Interviewer: What surface does this minibinder cover on its target, a cytochrome c-551 from Pseudomonadota?

Designer: A helical face and a neighbouring loop, where methionine and valine offer a hydrophobic patch ringed by lysines and acidic residues. All structures and outcomes here come from computation, not experiment.

Interviewer: The target sequence is: MKSLSLLIAVGATVFSMSSMAAPDEDAAMKLAKDSGCTKCHSVDKTKKGPAYQKTAAKFKGKADAESKIYDSLTKPHKVKFEDGTEEEHKLVKSKDEAQIRNLVQWILAQ

The starting binder is: QLSAAELARILSEPDPDLFFMKAEVAKRRIREARAAGLGRDRDEYNRMIRELDRKREEIERRSQ

This is the structural model for those sequences.
Amino acid sequence: MKSLSLLIAVGATVFSMSSMAAPDEDAAMKLAKDSGCTKCHSVDKTKKGPAYQKTAAKFKGKADAESKIYDSLTKPHKVKFEDGTEEEHKLVKSKDEAQIRNLVQWILAQ
Amino acid sequence: QLSAAELARILSEPDPDLFFMKAEVAKRRIREARAAGLGRDRDEYNRMIRELDRKREEIERRSQ
Repeated sequence: MKSLSLLIAVGATVFSMSSMAAPDEDAAMKLAKDSGCTKCHSVDKTKKGPAYQKTAAKFKGKADAESKIYDSLTKPHKVKFEDGTEEEHKLVKSKDEAQIRNLVQWILAQ
Repeated sequence: QLSAAELARILSEPDPDLFFMKAEVAKRRIREARAAGLGRDRDEYNRMIRELDRKREEIERRSQ
């Protein structure tokens, strides 16, 4: 009679750590489009900005990948292009943390 | 594992930038499934890729 209650508590912690569901791809692509990200990015071809596959490869295995991409999407900063011009980097048009993190995860899955 | 319904949904995307992204991801997944030997015959995978490429080429022609 003595050990079943502990297993329930351990199961809850495993649930919270085991997986974020795969990102919602349609929602991520729509947020990227609505925010203007697709003017400069595509998945497998570099345009004015790097292909998302290159971004994902750059951050593969890095502990700060999520926070760096999140900051790039949410904090004002400038980007410099190969021709020497600078522009303000576009920011996501959502203040919903879950929507933003869904886009971050989708970028990293490419 | 791309279903016929998913392919049709991608092909009906009216925004060129969204279509390009959806097509890129779909073709990568088709190639991975084909290489892994998953489920479908090769002609069906090739047909899906050709349909996506045909629409991409059409969009690119219109933008010239």

How do they meet?

Designer: Through the binder's second helix. Its Leu18, Met21, Lys22 and Val25 rest on target Met29, with polar contacts around them. Each mutant is compared with the reference, the best design so far.

Interviewer: Take arginine 34 to isoleucine, in that helix but without lasting target contact. Is this mutant predicted to bind more strongly?

Designer: No, it appears comparable, so the reference stays. The position seems to matter little, though the mutant's placement on the target is uncertain.

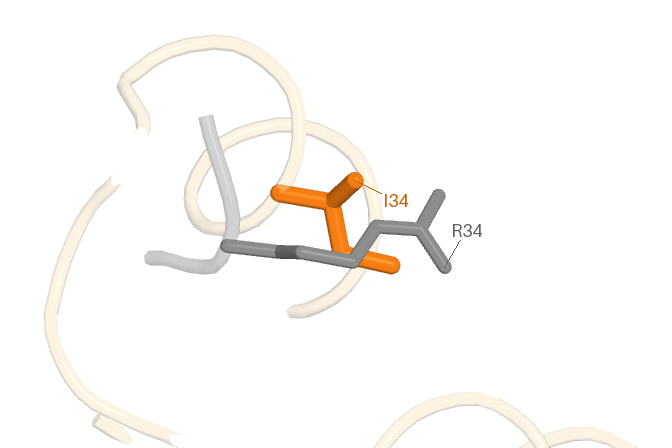
Arginine 34 to isoleucine, with the old side chain gray and the new one orange; target residues, blue in close-ups, are too distant to appear. Only one of the repeated predictions is pictured each time, with dashes for its possible hydrogen bonds; the discussion ignores those that don't recur across predictions.

Interviewer: Binder Leu18 lies against target Met29 and Lys33. Is binding preserved with leucine 18 to glycine?

Designer: No, predicted binding is reduced, and no reliable docking emerges. Glycine probably leaves that surface uncovered and may loosen the helix.

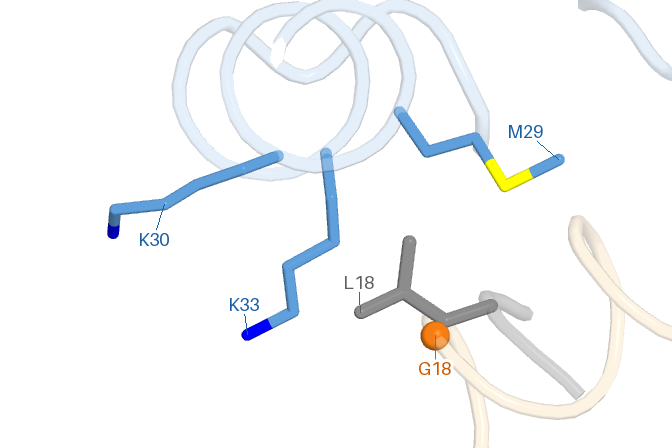
Leucine 18 to glycine, beside target Met29, Lys30 and Lys33.

Interviewer: Binder Asp17 forms a salt bridge with target Lys33 and touches Thr38. Binder Glu24 hydrogen-bonds to the backbone of target Val43 and Asp44, close to the latter's negative charge. How does binding shift with aspartate 17 to histidine plus glutamate 24 to lysine?

Designer: Downward in the prediction, with no dependable placement. Histidine likely weakens the pairing with Lys33, and lysine cannot accept backbone hydrogen bonds. Either could be responsible.

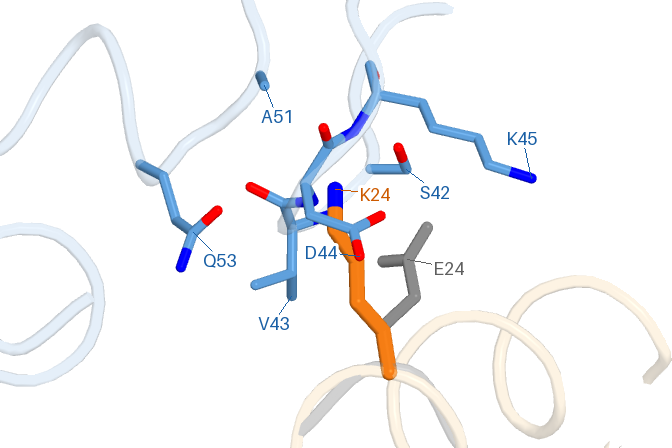
Glutamate 24 to lysine, overlaid on the earlier design's pose, near target Ser42, Val43, Asp44 and Lys45.

Interviewer: Next are glutamate 6 to alanine in the first helix and arginine 56 to glutamine in the third, neither in steady contact. True or false: mutant and reference bind about equally?

Designer: False; the mutant is predicted to bind better and becomes the reference. Neither new residue engages the target, but binder Met21 reaches target Trp106 and binder Glu60 pairs with target Lys45, while binder Val25 leaves target Val43. The pair may subtly adjust how the helices sit.

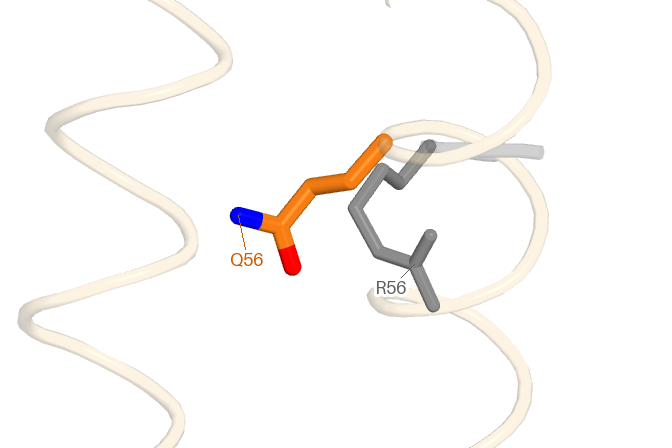
Arginine 56 to glutamine, with no target residue close enough to draw.

Interviewer: Binder Met21 now nestles among target Met29, Thr38, Val43, Tyr52 and Trp106, while binder Arg29 and Glu60 pair with target Glu25 and Lys45. In which direction do methionine 21 to phenylalanine, arginine 29 to glutamate and glutamate 60 to lysine push binding?

Designer: Sharply downward in the model, and the docking becomes unreliable. The reversals would turn attraction into repulsion, and a rigid ring may not fit where flexible methionine does. Their shares cannot be separated.

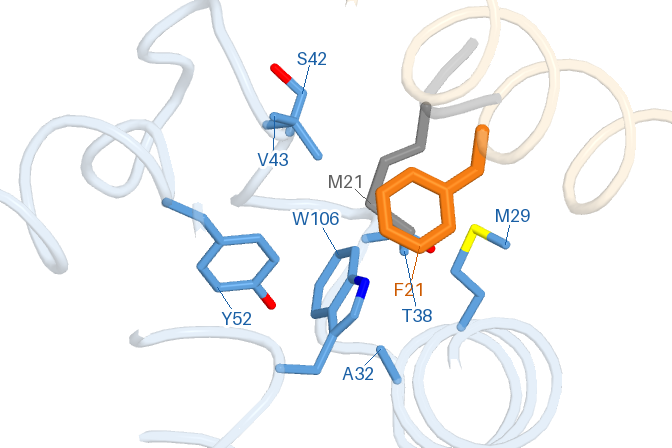
Methionine 21 to phenylalanine, among target Met29, Thr38, Val43, Tyr52 and Trp106.

Interviewer: Consider glutamine 1 to valine, leucine 18 to phenylalanine and glutamate 24 to isoleucine. Gln1 has no steady partner, Leu18 covers target Met29 and Lys33, and Glu24 hydrogen-bonds to target Ser42 and the backbone from Val43 to Lys45. Which binds more tightly, mutant or reference?

Designer: The reference, by a wide predicted margin; the mutant finds no convincing position. Isoleucine's side chain cannot make those hydrogen bonds, and phenylalanine may crowd the target helix.

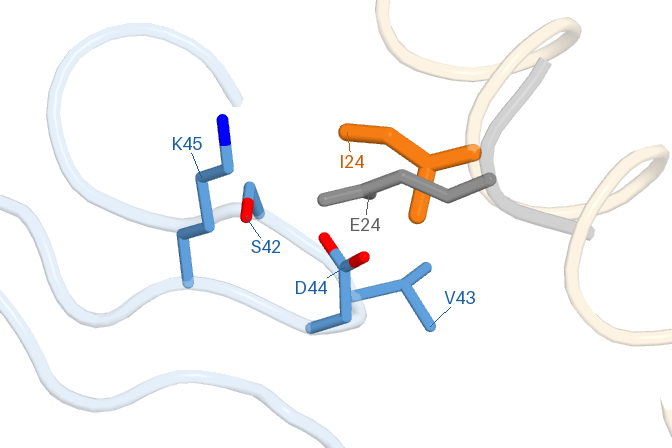
Glutamate 24 to isoleucine, beside target Ser42, Val43, Asp44 and Lys45.

Interviewer: Aspartate 17 to serine and glutamate 24 to valine change the partners of target Lys33 and the Ser42 loop. Is stronger binding predicted?

Designer: No, it appears weaker, with an uncertain placement. Serine has no charge to offer Lys33, and valine has no polar tip for the loop, so both sites plausibly suffer.

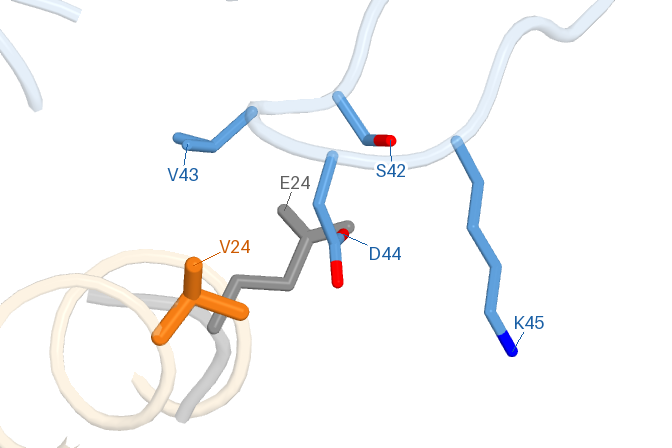
Glutamate 24 to valine, near the target loop from Ser42 to Lys45.

Interviewer: Binder Arg9 grazes target Asp26, and binder Arg28 hydrogen-bonds to target Gln110. Is binding preserved with arginine 9 to methionine and arginine 28 to glutamate?

Designer: No, it is predicted to fall. Neither replacement holds a target contact. Binder Met21 gains target Ser42, but binder Asp17 loses its salt bridge. Losing the Gln110 bond may contribute, though it is not isolated.

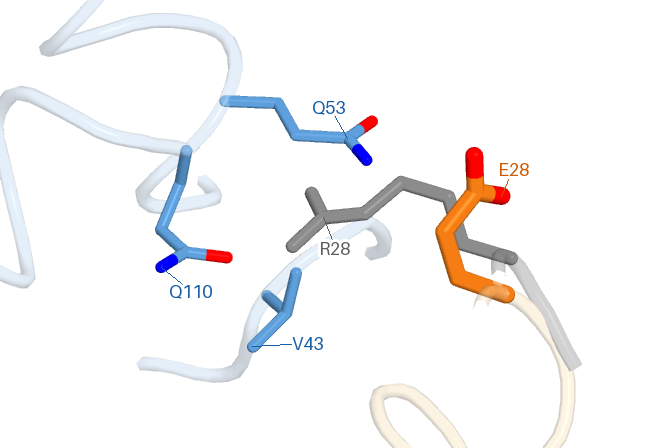
Arginine 28 to glutamate, with target Val43, Gln53 and Gln110.

Interviewer: How does binding shift with aspartate 53 to serine, at a third-helix position with no persistent target contact?

Designer: Predicted binding shifts upward, making this the reference. Serine does not engage the target either, and binder Asp17 loses its salt bridge to target Lys33, so the contacts do not explain the gain.

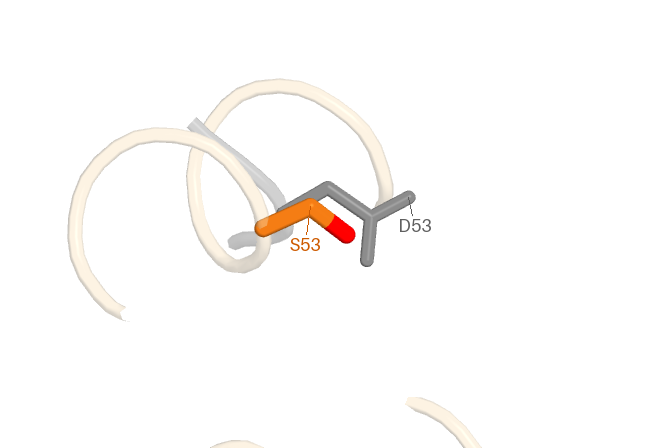
Aspartate 53 to serine, with no target residue within drawing range.

Interviewer: Now leucine 18 to aspartate, glutamate 24 to alanine and arginine 29 to threonine. The old residues meet target Met29 and Lys33, the Ser42 loop, and Glu25, respectively. True or false: mutant and reference bind about equally?

Designer: False; the mutant is predicted to bind far worse and cannot be placed reliably. It puts a charge against a hydrophobic patch and removes the side chains that hold the loop and Glu25. The costs probably accumulate.

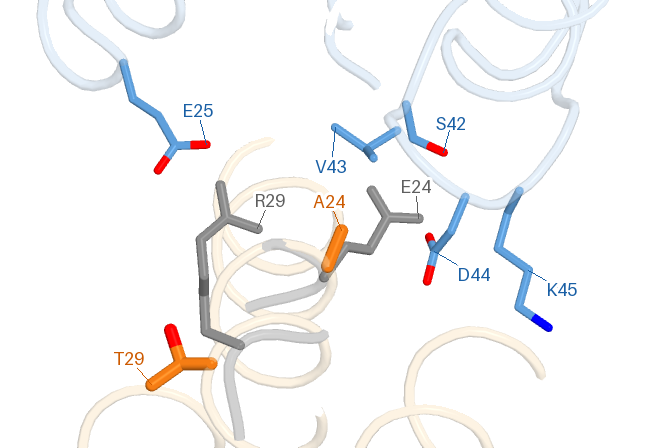
Glutamate 24 to alanine and arginine 29 to threonine, with target Glu25 and Ser42 through Lys45.

Interviewer: In which direction does leucine 18 to isoleucine push binding, at that spot against target Met29 and Lys33?

Designer: Upward in the prediction, and it is carried forward. Ile18 leans on Lys33 but loses Met29. Binder Asp17 regains its salt bridge and binder Val25 returns to target Val43, while binder Met21 leaves target Tyr52 and Trp106. Isoleucine stays hydrophobic, and branching nearer the backbone may seat the helix better.

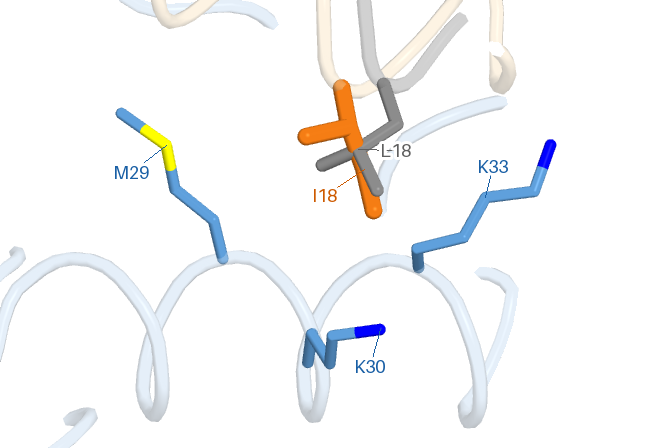
Leucine 18 to isoleucine, beside target Met29, Lys30 and Lys33.

Interviewer: Binder Glu24 still grips target Ser42 and the loop backbone, near negatively charged Asp44. With glutamate 24 to glutamine, which binds more tightly, mutant or reference?

Designer: The reference, as modelled. Gln24 keeps hydrogen bonds to Ser42 and the Val43 backbone and adds a bond to Asp44, but loses the backbone of Asp44 and Lys45. In this setting, relieving the repulsion may not repay that loss.

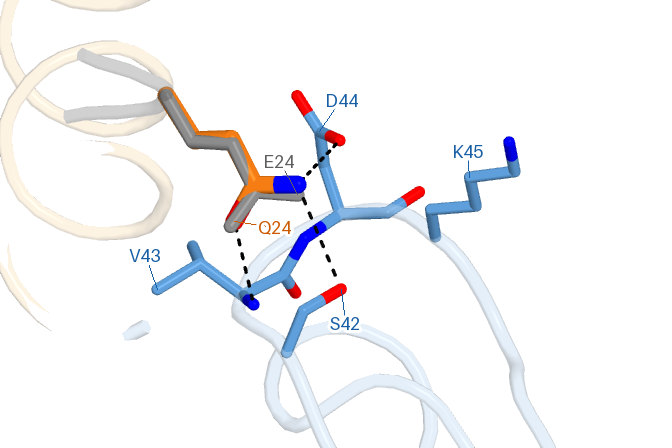
Glutamate 24 to glutamine, against target Ser42, Val43, Asp44 and Lys45.

Interviewer: Take aspartate 17 to serine, methionine 21 to phenylalanine and valine 25 to isoleucine. Asp17 bonds to target Lys33 and Thr38, Met21 contacts target Met29, Thr38, Ser42 and Val43, and Val25 also touches Val43. Is stronger binding predicted?

Designer: No, it appears much weaker, with no trustworthy docking. Larger side chains may overfill the centre while serine gives up the salt bridge. Both mutants carrying Phe21 fare very badly, but neither tests it alone.

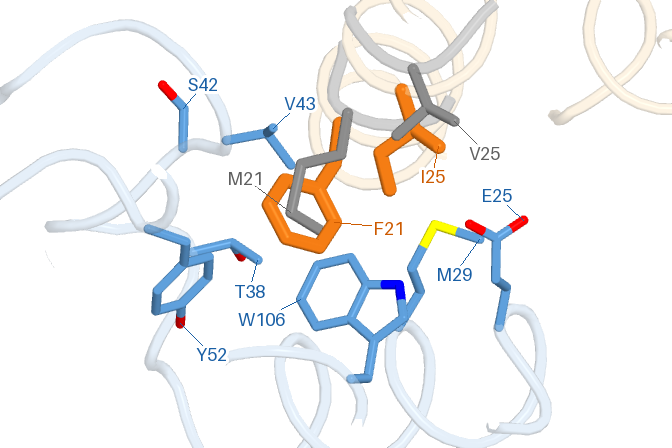
Methionine 21 to phenylalanine and valine 25 to isoleucine, with target Met29, Thr38, Val43 and Trp106 among their neighbours.

Interviewer: Binder Ile18 rests on target Lys33, Glu24 holds the target loop, and Glu60 pairs with target Lys45. Is binding preserved with isoleucine 18 to threonine, glutamate 24 to proline and glutamate 60 to alanine?

Designer: No, predicted binding drops steeply and the placement is unclear. Proline probably distorts the contact helix besides abandoning the loop, threonine offers less hydrophobic surface, and alanine cannot form a salt bridge.

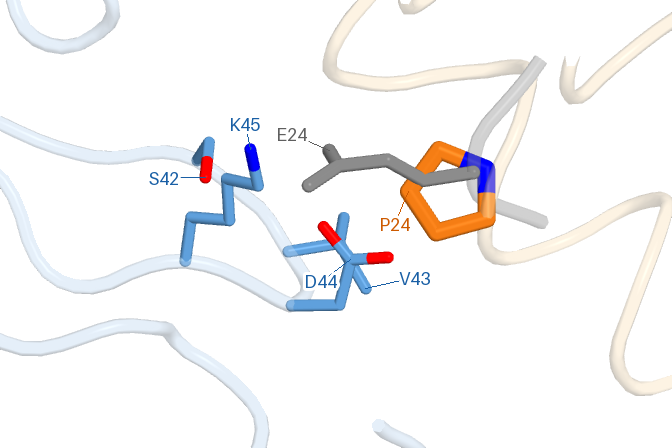
Glutamate 24 to proline, beside target Ser42 through Lys45.

Interviewer: How does binding shift with phenylalanine 20 to isoleucine, glutamate 24 to glutamine and serine 63 to glutamine? Phe20 brushes target Ser42 and Lys45, Glu24 bonds to that same loop, and Ser63 has no steady partner.

Designer: It shifts upward in the prediction, and all three enter the reference. Gln24 makes the same bonds as when introduced alone, while Ile20 and Gln63 hold no target contact. Since Gln24 alone fares worse, its companions evidently matter. A smaller residue at 20 might let the loop settle, but the contacts do not show why.

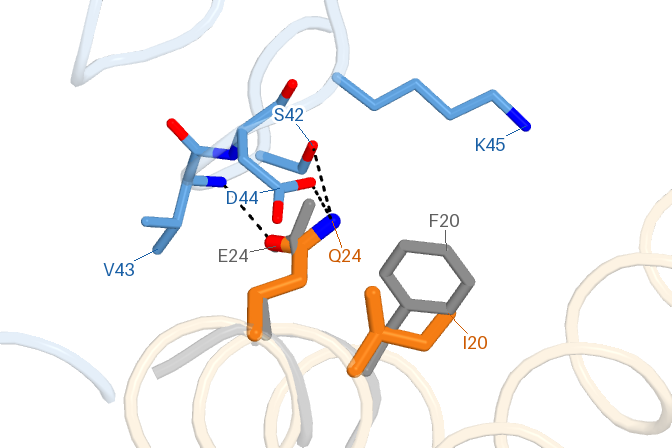
Glutamate 24 to glutamine and phenylalanine 20 to isoleucine, near target Ser42, Val43, Asp44 and Lys45.

Interviewer: Serine 3 to threonine alters a loop residue with no lasting target contact. True or false: mutant and reference bind about equally?

Designer: True, as computed, so the reference stays. Threonine also makes no steady contact, which fits a conservative change outside the interface.

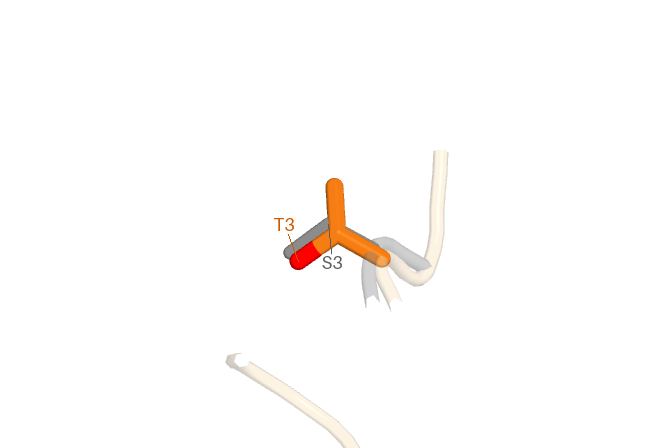
Serine 3 to threonine, with no target residue near enough to show.

Interviewer: In which direction do lysine 27 to arginine, in the second helix, and aspartate 41 to serine, in a loop, push binding? Neither old residue holds the target.

Designer: Nowhere; predicted binding stays put, and neither is kept. Arg27 only skims target Asp44, Ser41 finds no partner, and binder Asp17 no longer nestles against target Thr38. These changes seem too marginal to matter.

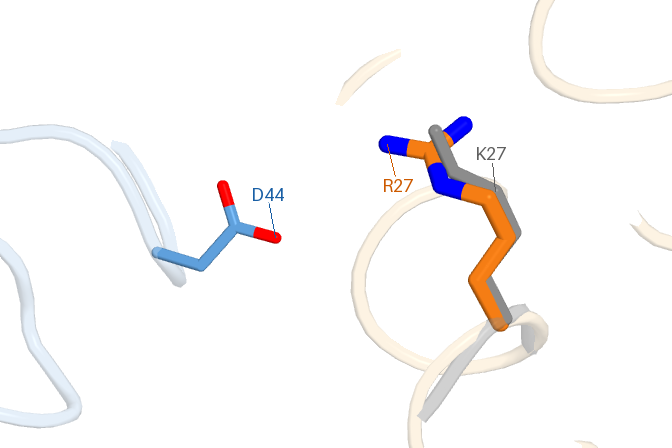
Lysine 27 to arginine, near target Asp44.

Interviewer: Which design is best overall?

Designer: The one carrying Ala6, Ile18, Ile20, Gln24, Ser53, Gln56 and Gln63. It is predicted to bind far better than the start, with a confidently modelled interface. Its sequence is: QLSAAALARILSEPDPDIFIMKAQVAKRRIREARAAGLGRDRDEYNRMIRELSRKQEEIERRQQ

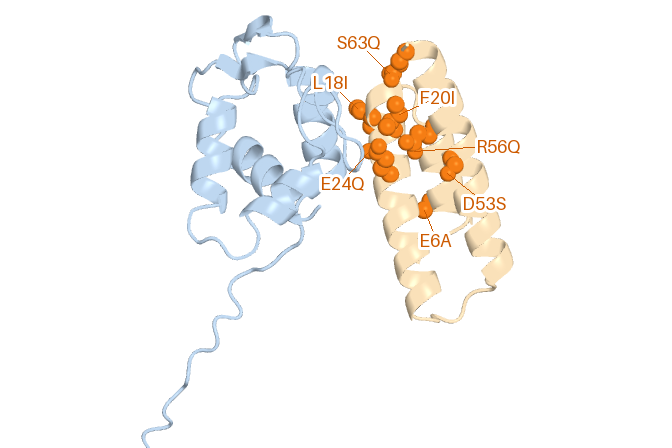
The final complex, with the target pale blue, the binder pale orange and side chains that differ from the start as orange spheres.

Interviewer: What does this target want from a binder?

Designer: The predictions favor an intact helix laying aliphatic side chains across target Met29, Lys33, Thr38 and Val43: isoleucine at binder position 18, flexible methionine at 21 and compact valine at 25. Position 24 suits a hydrogen-bonding residue for the Ser42 loop, either glutamate or, alongside Ile20 and Gln63, glutamine.

Around that centre they favor complementary partners: binder Asp15 and Asp17 for target Lys33, binder Lys22 for target Asp26, binder Arg28 for target Gln110, binder Arg29 for target Glu25, and binder Glu60 for target Lys45. Positions outside the interface can help too.

They disfavor glycine at 18 and, on evidence from combined mutations only, aromatic rings at 18 or 21, polar residues at 18, nonpolar residues, proline or lysine at 24, and removing or reversing the charges around the rim.